# Designing a minibinder against ribosomal protein bS20

The target is small ribosomal subunit protein bS20 from Chloroflexota.

Target sequence: MPNRKQGNKAARTAERKRLRNRLVRRSVKTLVTKAKSAVDAREESAYQKTKLAISSVDKAVSKGVIHRNKGARLKSLLMRNLGKGQGATG

Starting binder sequence: SEDEEIEDLLELLAMQLLVAKDFEEDEGSEEEVKELAEEFQELAELFEDAIEDDEDDAEGGGEGTEKAIAILRPGLKEVLKQAKKFKKMAKKMQ

This is the structural model for those sequences.
Amino acid sequence: MPNRKQGNKAARTAERKRLRNRLVRRSVKTLVTKAKSAVDAREESAYQKTKLAISSVDKAVSKGVIHRNKGARLKSLLMRNLGKGQGATG
Amino acid sequence: SEDEEIEDLLELLAMQLLVAKDFEEDEGSEEEVKELAEEFQELAELFEDAIEDDEDDAEGGGEGTEKAIAILRPGLKEVLKQAKKFKKMAKKMQ
């Protein structure tokens, strides 16, 4: 009989990875949304929340959950939104 | 690899804690709180499954798996704490 841990562990690990990736995407989405809202509401924490959202995007790209091109676009959007929300033009 | 999985789970927990911190300052909607509670519950299941696998391996005498369990178990405790907190918060908002 094959060892349960050798065969079954690989399958369980792959399934956990799929579920983990879904959670990473949801967490990144939440952090991005919260950062955009903080900027739009002109909260004092807007800059810090934007930094946290960018960090989460970078982590997701590093793990291969988000393609690097999408990550770059999300970060650009966050920075552009931050500039507009903080009263800066351009 | 098993080391990569442990690192990935810990990084996901760190990310989820940042989300949780945000909700402690601004609760959001009942639906958002319910989703957060579900996310922590799903994360707890991931930690539990990983720990169970490592416990099975530790029965075979693997030192590396014992270190993995020692890392994951405190993480699971934190995940369960967060899941319970937001589950209670969602019930109060009903």
């Amino acid at each position: 009989m094959p060892n349960r841990k050798q065969g079954n562990k690989a399958a369980r690990t792959a399934e956990r990875k799929r579920l983990r990736n879904r959670l990473v995407r949801r967490s990144v989405k939440t952090l991005v949304t919260k950062a955009k809202s903080a900027v739009d509401a002109r909260e004092e924490s807007a800059y810090q929340k934007t930094k946290l959202a960018i960090s989460s995007v970078d982590k997701a790209v590093s793990k291969g959950v988000i393609h690097r091109n999408k990550g770059a676009r999300l970060k650009s959007l966050l920075m552009r939104n931050l500039g507009k929300g903080q009263g800066a033009t351009g | 690899s098993e080391d990569e999985e442990i690192e990935d789970l810990l990084e996901l927990l760190a990310m989820q804690l940042l989300v949780a911190k945000d909700f402690e300052e601004d609760e959001g909607s009942e639906e958002e709180v319910k989703e957060l509670a579900e996310e922590f519950q799903e994360l707890a299941e991931l930690f539990e499954d990983a720990i169970e696998d490592d416990e099975d391996d530790a029965e075979g005498g693997g030192e590396g798996t014992e270190k993995a369990i020692a890392i994951l178990r405190p993480g699971l405790k934190e995940v369960l704490k967060q899941a319970k907190k937001f589950k209670k918060m969602a019930k109060k908002m009903q």

All structures and changes in binding described here are computed predictions, not measurements.

## The binder's two helices and the target's basic face

After Glu42→Asp + Leu46→His, the binder is predicted to show a large loss in affinity relative to the starting design. Originally, on binder helix 2, Glu42 forms salt bridges with target Arg22 and Arg26, while Leu46 nestles among target Arg16, Leu19 and Arg20. The variant cannot be placed reliably on the target, so neither substitution can be singled out.

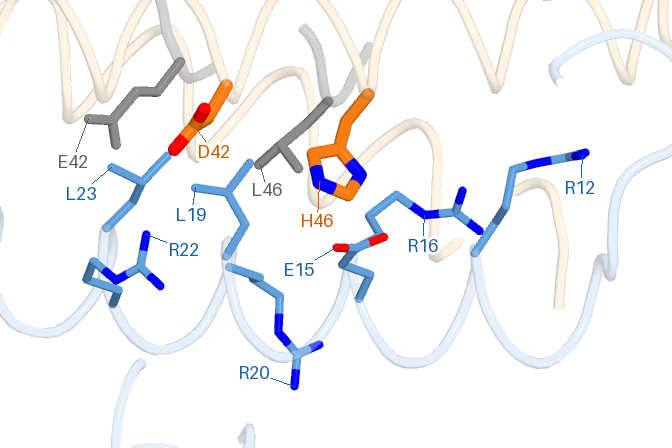
Glu42→Asp + Leu46→His near target Arg16, Leu19, Arg20 and Arg22, with old side chains gray, new ones orange and target residues blue. These views use one predicted model apiece and draw its polar contacts as dashes; the text follows the consensus of the predictions, so the two can differ.

Gln16→Phe + Glu25→Asp + Ala50→Asp renders the binder much less potent in predicted binding. Binder position 16 trades a hydrogen bond to target Ser27 for packing against Leu23 and Ser27. Binder Asp50 gains a salt bridge to target Arg16, and position 25 has no lasting contact. New contacts evidently need not add up to an improvement.

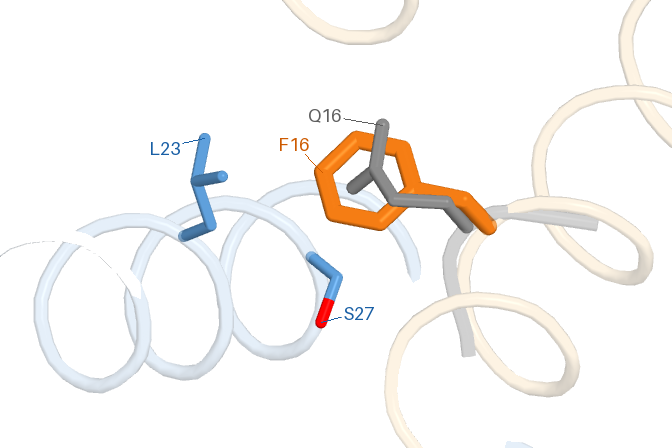
Gln16→Phe beside target Leu23 and Ser27.

Met15→Tyr + Ala50→Val versus the current lead, still the starting design: weaker predicted binding. Binder Met15 rests against target Ser27 and Ser56, whereas tyrosine reaches Ser56 and Lys59. The ring may fit less well, though the binder's Val50, still against target Arg16, could also contribute.

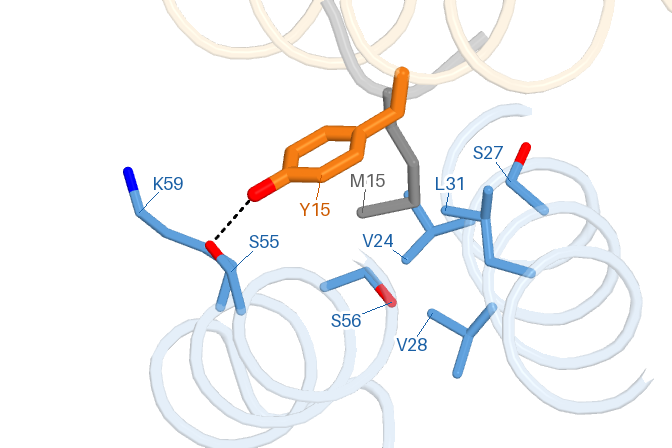
Met15→Tyr among target Ser27, Ser56 and Lys59.

It would seem that Met15→Ile + Asp26→Pro + Glu39→Gln leaves predicted affinity lower. On the binder, Ile15 only grazes target Ser27 and Leu31, Pro26 loses a backbone hydrogen bond to target Lys34, and neutral Gln39 keeps its packing but not the salt bridge to target Arg26. Any of these could matter.

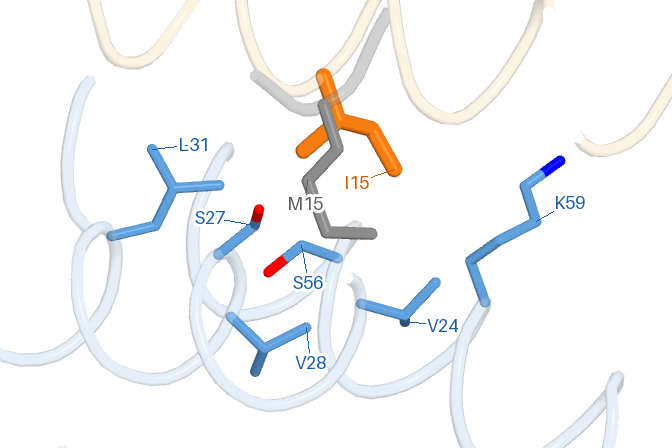
Met15→Ile near target Ser27, Leu31 and Ser56.

The Glu5→Leu variant is expected to bind less strongly. Binder Glu5 pairs with the positive charge of target Arg16, while leucine can only lean on that side chain. Binder Asp49 and Ala50 also lose their packing there, suggesting that the charge pair helps hold the arginine in place.

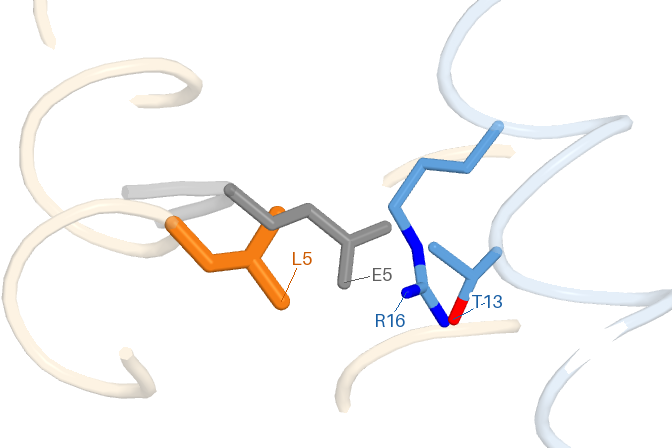
Glu5→Leu beside target Thr13 and Arg16.

When binding is modelled for Val19→Ala + Glu42→Asp + Asp54→Ser, the variant binds far less strongly than the current lead. No dependable complex emerges. Binder Val19 had covered target Thr30 and Leu31, and binder Glu42 had bridged two target arginines, so shortening these is a likelier cause than changing position 54, which had no regular partner.

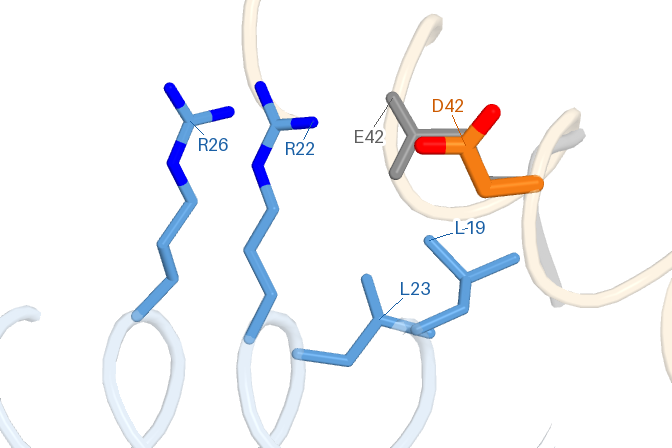
Glu42→Asp with target Leu19, Arg22, Leu23 and Arg26.

After Glu5→Pro + Glu42→Asp, the binder shows a large computed loss in affinity. Binder Pro5 gives up the salt bridge to target Arg16 and, lacking a backbone NH, may disturb helix 1. The binder's shorter Asp42 still pairs with target Arg22 but no longer with Arg26.

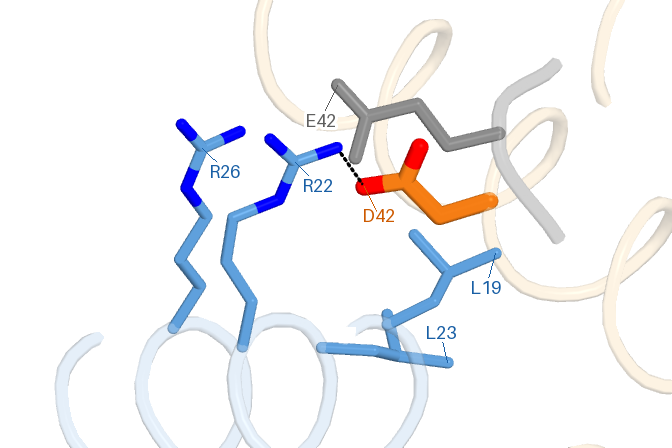
Glu42→Asp near target Arg22 and Arg26.

Glu42→Phe + Glu59→Asp makes the binder less potent in predicted binding. Binder Phe42 lies against target Leu19, abandoning Leu23 and both arginine salt bridges. Binder position 59 has no stable target contact either way, so the change at 42 is the more plausible cause.

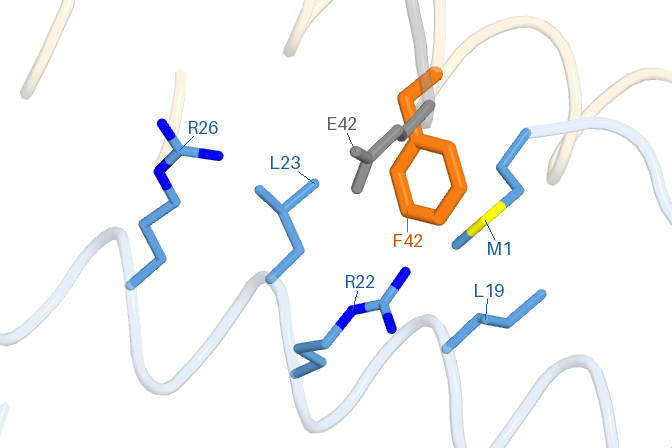
Glu42→Phe among target Leu19, Arg22, Leu23 and Arg26.

Glu5→Lys + Leu46→Tyr + Asp56→Ser versus the current lead: much weaker in the prediction. Reversing the charge at binder position 5 removes the pairing with target Arg16, and binder Ser56 loses the backbone hydrogen bond to target Lys5. Binder Tyr46 keeps leucine's neighbours, so the contacts say little about its share.

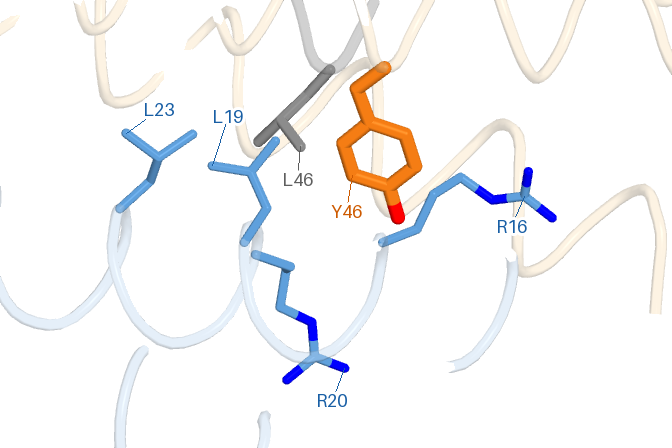
Leu46→Tyr beside target Arg16, Leu19 and Arg20.

## Around target Arg20 and Lys63

Glu2→Ser + Asp8→Tyr + Leu46→Tyr appears to leave computed affinity far lower. In the current lead, binder Glu2 pairs with target Lys9, and binder Asp8 with target Arg20 and Lys63. Two new rings might crowd Arg20, but without a trustworthy bound structure that is conjecture.

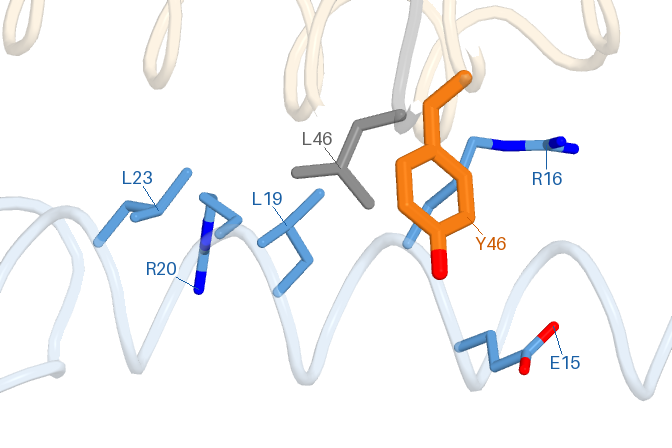
Leu46→Tyr with target Glu15, Arg16, Leu19, Arg20 and Leu23.

The Asp8→Ser variant is predicted to bind more strongly, and it becomes the current lead. Binder Ser8 stays against target Arg20 but gives up the salt bridges to Arg20 and Lys63, so the contacts do not explain the gain. Perhaps a small neutral side chain fits more easily and costs less to strip of water.

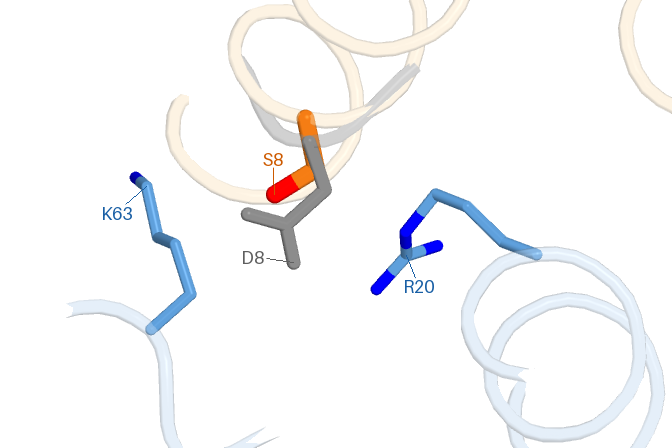
Asp8→Ser beside target Arg20 and Lys63.

## The patch from target Val24 to Leu31

Assessed for binding, the Met15→Leu + Glu42→Ile variant is predicted to fall far below the current lead. There, binder Met15 touches target Val24, Ser27, Val28 and Ser56, of which leucine keeps Val24 and Ser27. Binder Ile42 still meets target Leu23 but cannot form the salt bridge to Arg26.

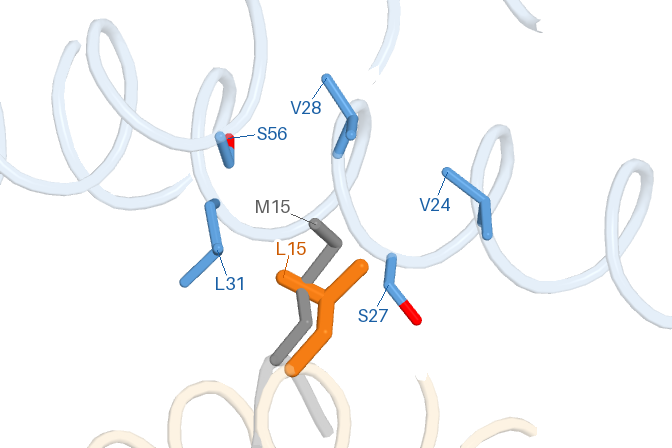
Met15→Leu among target Val24, Ser27, Val28 and Ser56.

After Glu11→Asp + Val19→Thr, the binder is expected to lose a great deal of affinity. Binder Asp11 keeps its pairing with target Lys63 and adds Lys59, while binder Thr19 retains target Thr30 but loses Leu31. Threonine swaps one of valine's methyl groups for a hydroxyl, probably a poor match for leucine.

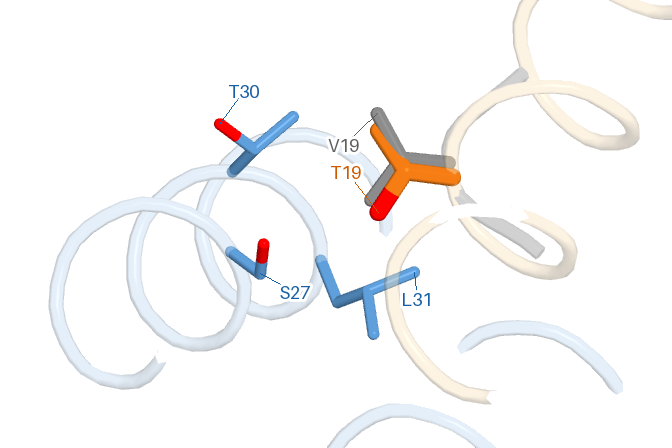
Val19→Thr near target Ser27, Thr30 and Leu31.

Met15→Leu + Glu35→Asp renders the binder more potent in modelled binding, and both substitutions carry forward. Binder Leu15 again sits on target Val24 and Ser27, while position 35 has no persistent partner, so the contacts offer no clear reason. Leucine may benefit from being less flexible than methionine. Its presence here also points to Glu42→Ile as the likely liability in the earlier pair.

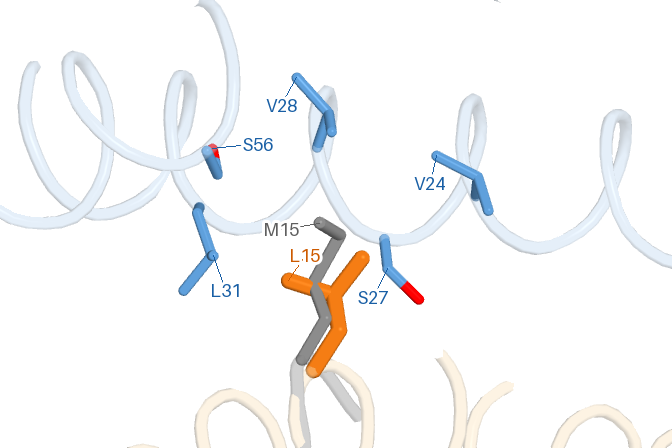
Met15→Leu with target Val24, Ser27 and Leu31.

Val19→Ala versus the current lead: far weaker predicted binding. Binder Val19 spans target Ser27, Thr30 and Leu31, whereas alanine reaches only Leu31, and binder Phe23 also comes away from target Lys34. Together with the threonine variant, this lone substitution suggests that the site needs both bulk and nonpolar character.

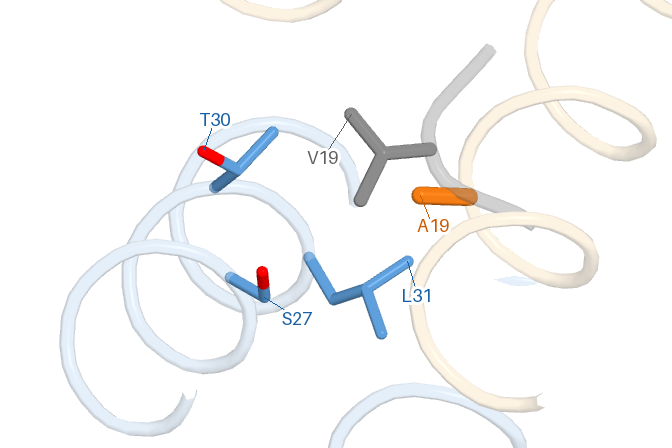
Val19→Ala beside target Ser27, Thr30 and Leu31.

## The charged flanks of the patch

It would seem that Ser8→Thr leaves predicted affinity much lower. Binder Ser8 tucks against target Arg20, but with threonine no convincing binding arrangement is found. The extra methyl group may not fit, or branching close to the backbone may strain the helix.

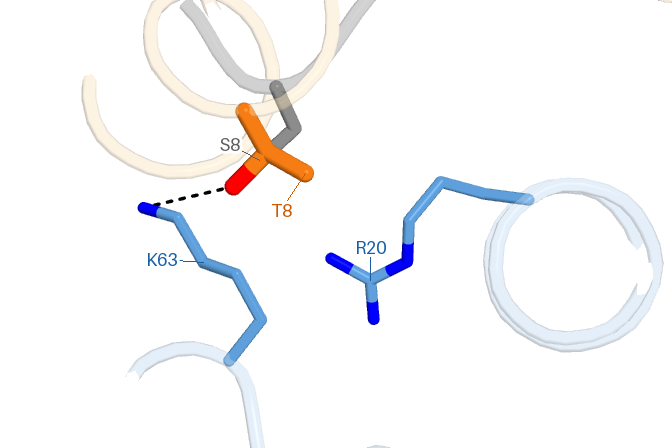
Ser8→Thr near target Arg20 and Lys63.

The Glu7→Lys + Asp53→Glu variant is expected to bind far less strongly. Binder Asp53 bridges target Arg12 and Arg16, while the longer glutamate keeps Arg16, drops Arg12 and rests on Lys9. Binder position 7 loses a glancing contact with target Lys63, and its new positive charge may be unwelcome on so basic a surface.

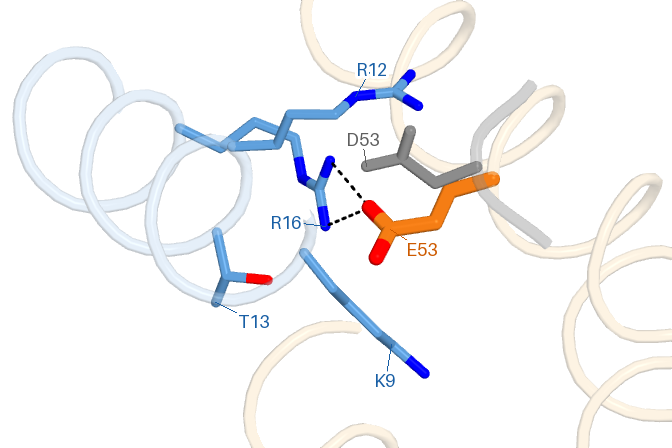
Asp53→Glu among target Lys9, Arg12 and Arg16.

When binding is computed for Leu18→Ile + Asp22→Val + Leu36→Met, the variant binds more strongly than the current lead and replaces it. Binder Ile18 settles against target Leu31 and Leu52, where the lead's leucine had no consistent contact. Binder Val22 sheds salt bridges to target Lys34 and Lys49 but still lies along Lys34, and binder Met36 does not engage the target. Broader nonpolar packing may explain the gain, though no substitution is tested alone.

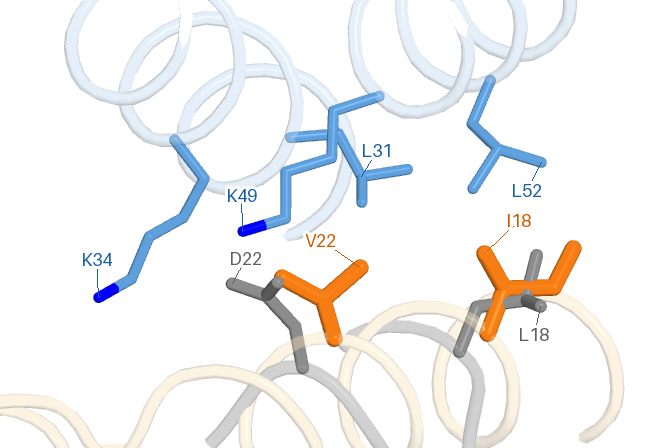
Leu18→Ile + Asp22→Val with target Leu31, Lys34, Lys49 and Leu52.

## The whole interface

The best design overall carries Asp8→Ser + Met15→Leu + Leu18→Ile + Asp22→Val + Glu35→Asp + Leu36→Met and is predicted to bind far more strongly than the starting design.

Final binder sequence: SEDEEIESLLELLALQLIVAKVFEEDEGSEEEVKDMAEEFQELAELFEDAIEDDEDDAEGGGEGTEKAIAILRPGLKEVLKQAKKFKKMAKKMQ

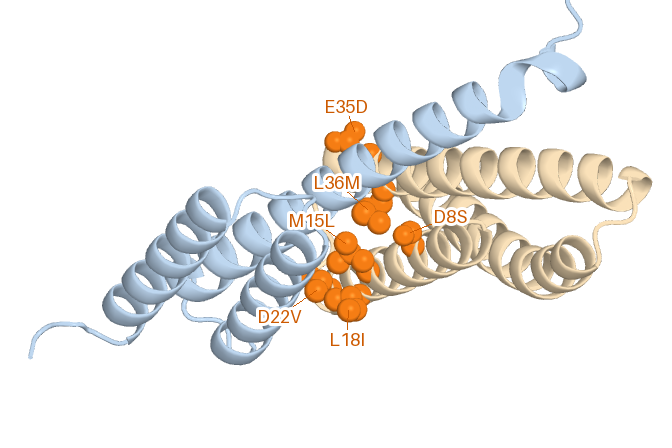
The final complex, with the target pale blue, the binder pale orange and side chains that differ from the start as orange spheres.

The predictions favor a nonpolar stripe on binder helix 1, made of Leu12, Leu15, Ile18, Val19, Val22 and Phe23, covering the target from Arg20 to Lys34 and reaching Leu52. Single substitutions give the clearest support for valine at binder position 19, a small serine at 8 and glutamate at 5, the last two facing target Arg20 and Arg16.

On binder helix 2, they favor keeping Leu46 against target Arg16, Leu19 and Arg20, flanked by acids of suitable reach: the binder's Glu39 and Glu42 for target Arg26, and its Asp53 for target Arg12 and Arg16. This evidence comes from combined substitutions and is less certain, although every variant that changes position 42 fares worse.

In the binder, the predictions argue against shrinking Val19 or making it polar, enlarging Ser8, and removing the acids at 5 and 42. Variants that introduce aromatic rings, prolines or lysines also fare poorly, always alongside other changes. Even on this basic target, an extra salt bridge is no guarantee of better predicted binding, and the fit of each side chain appears to matter as much as its charge.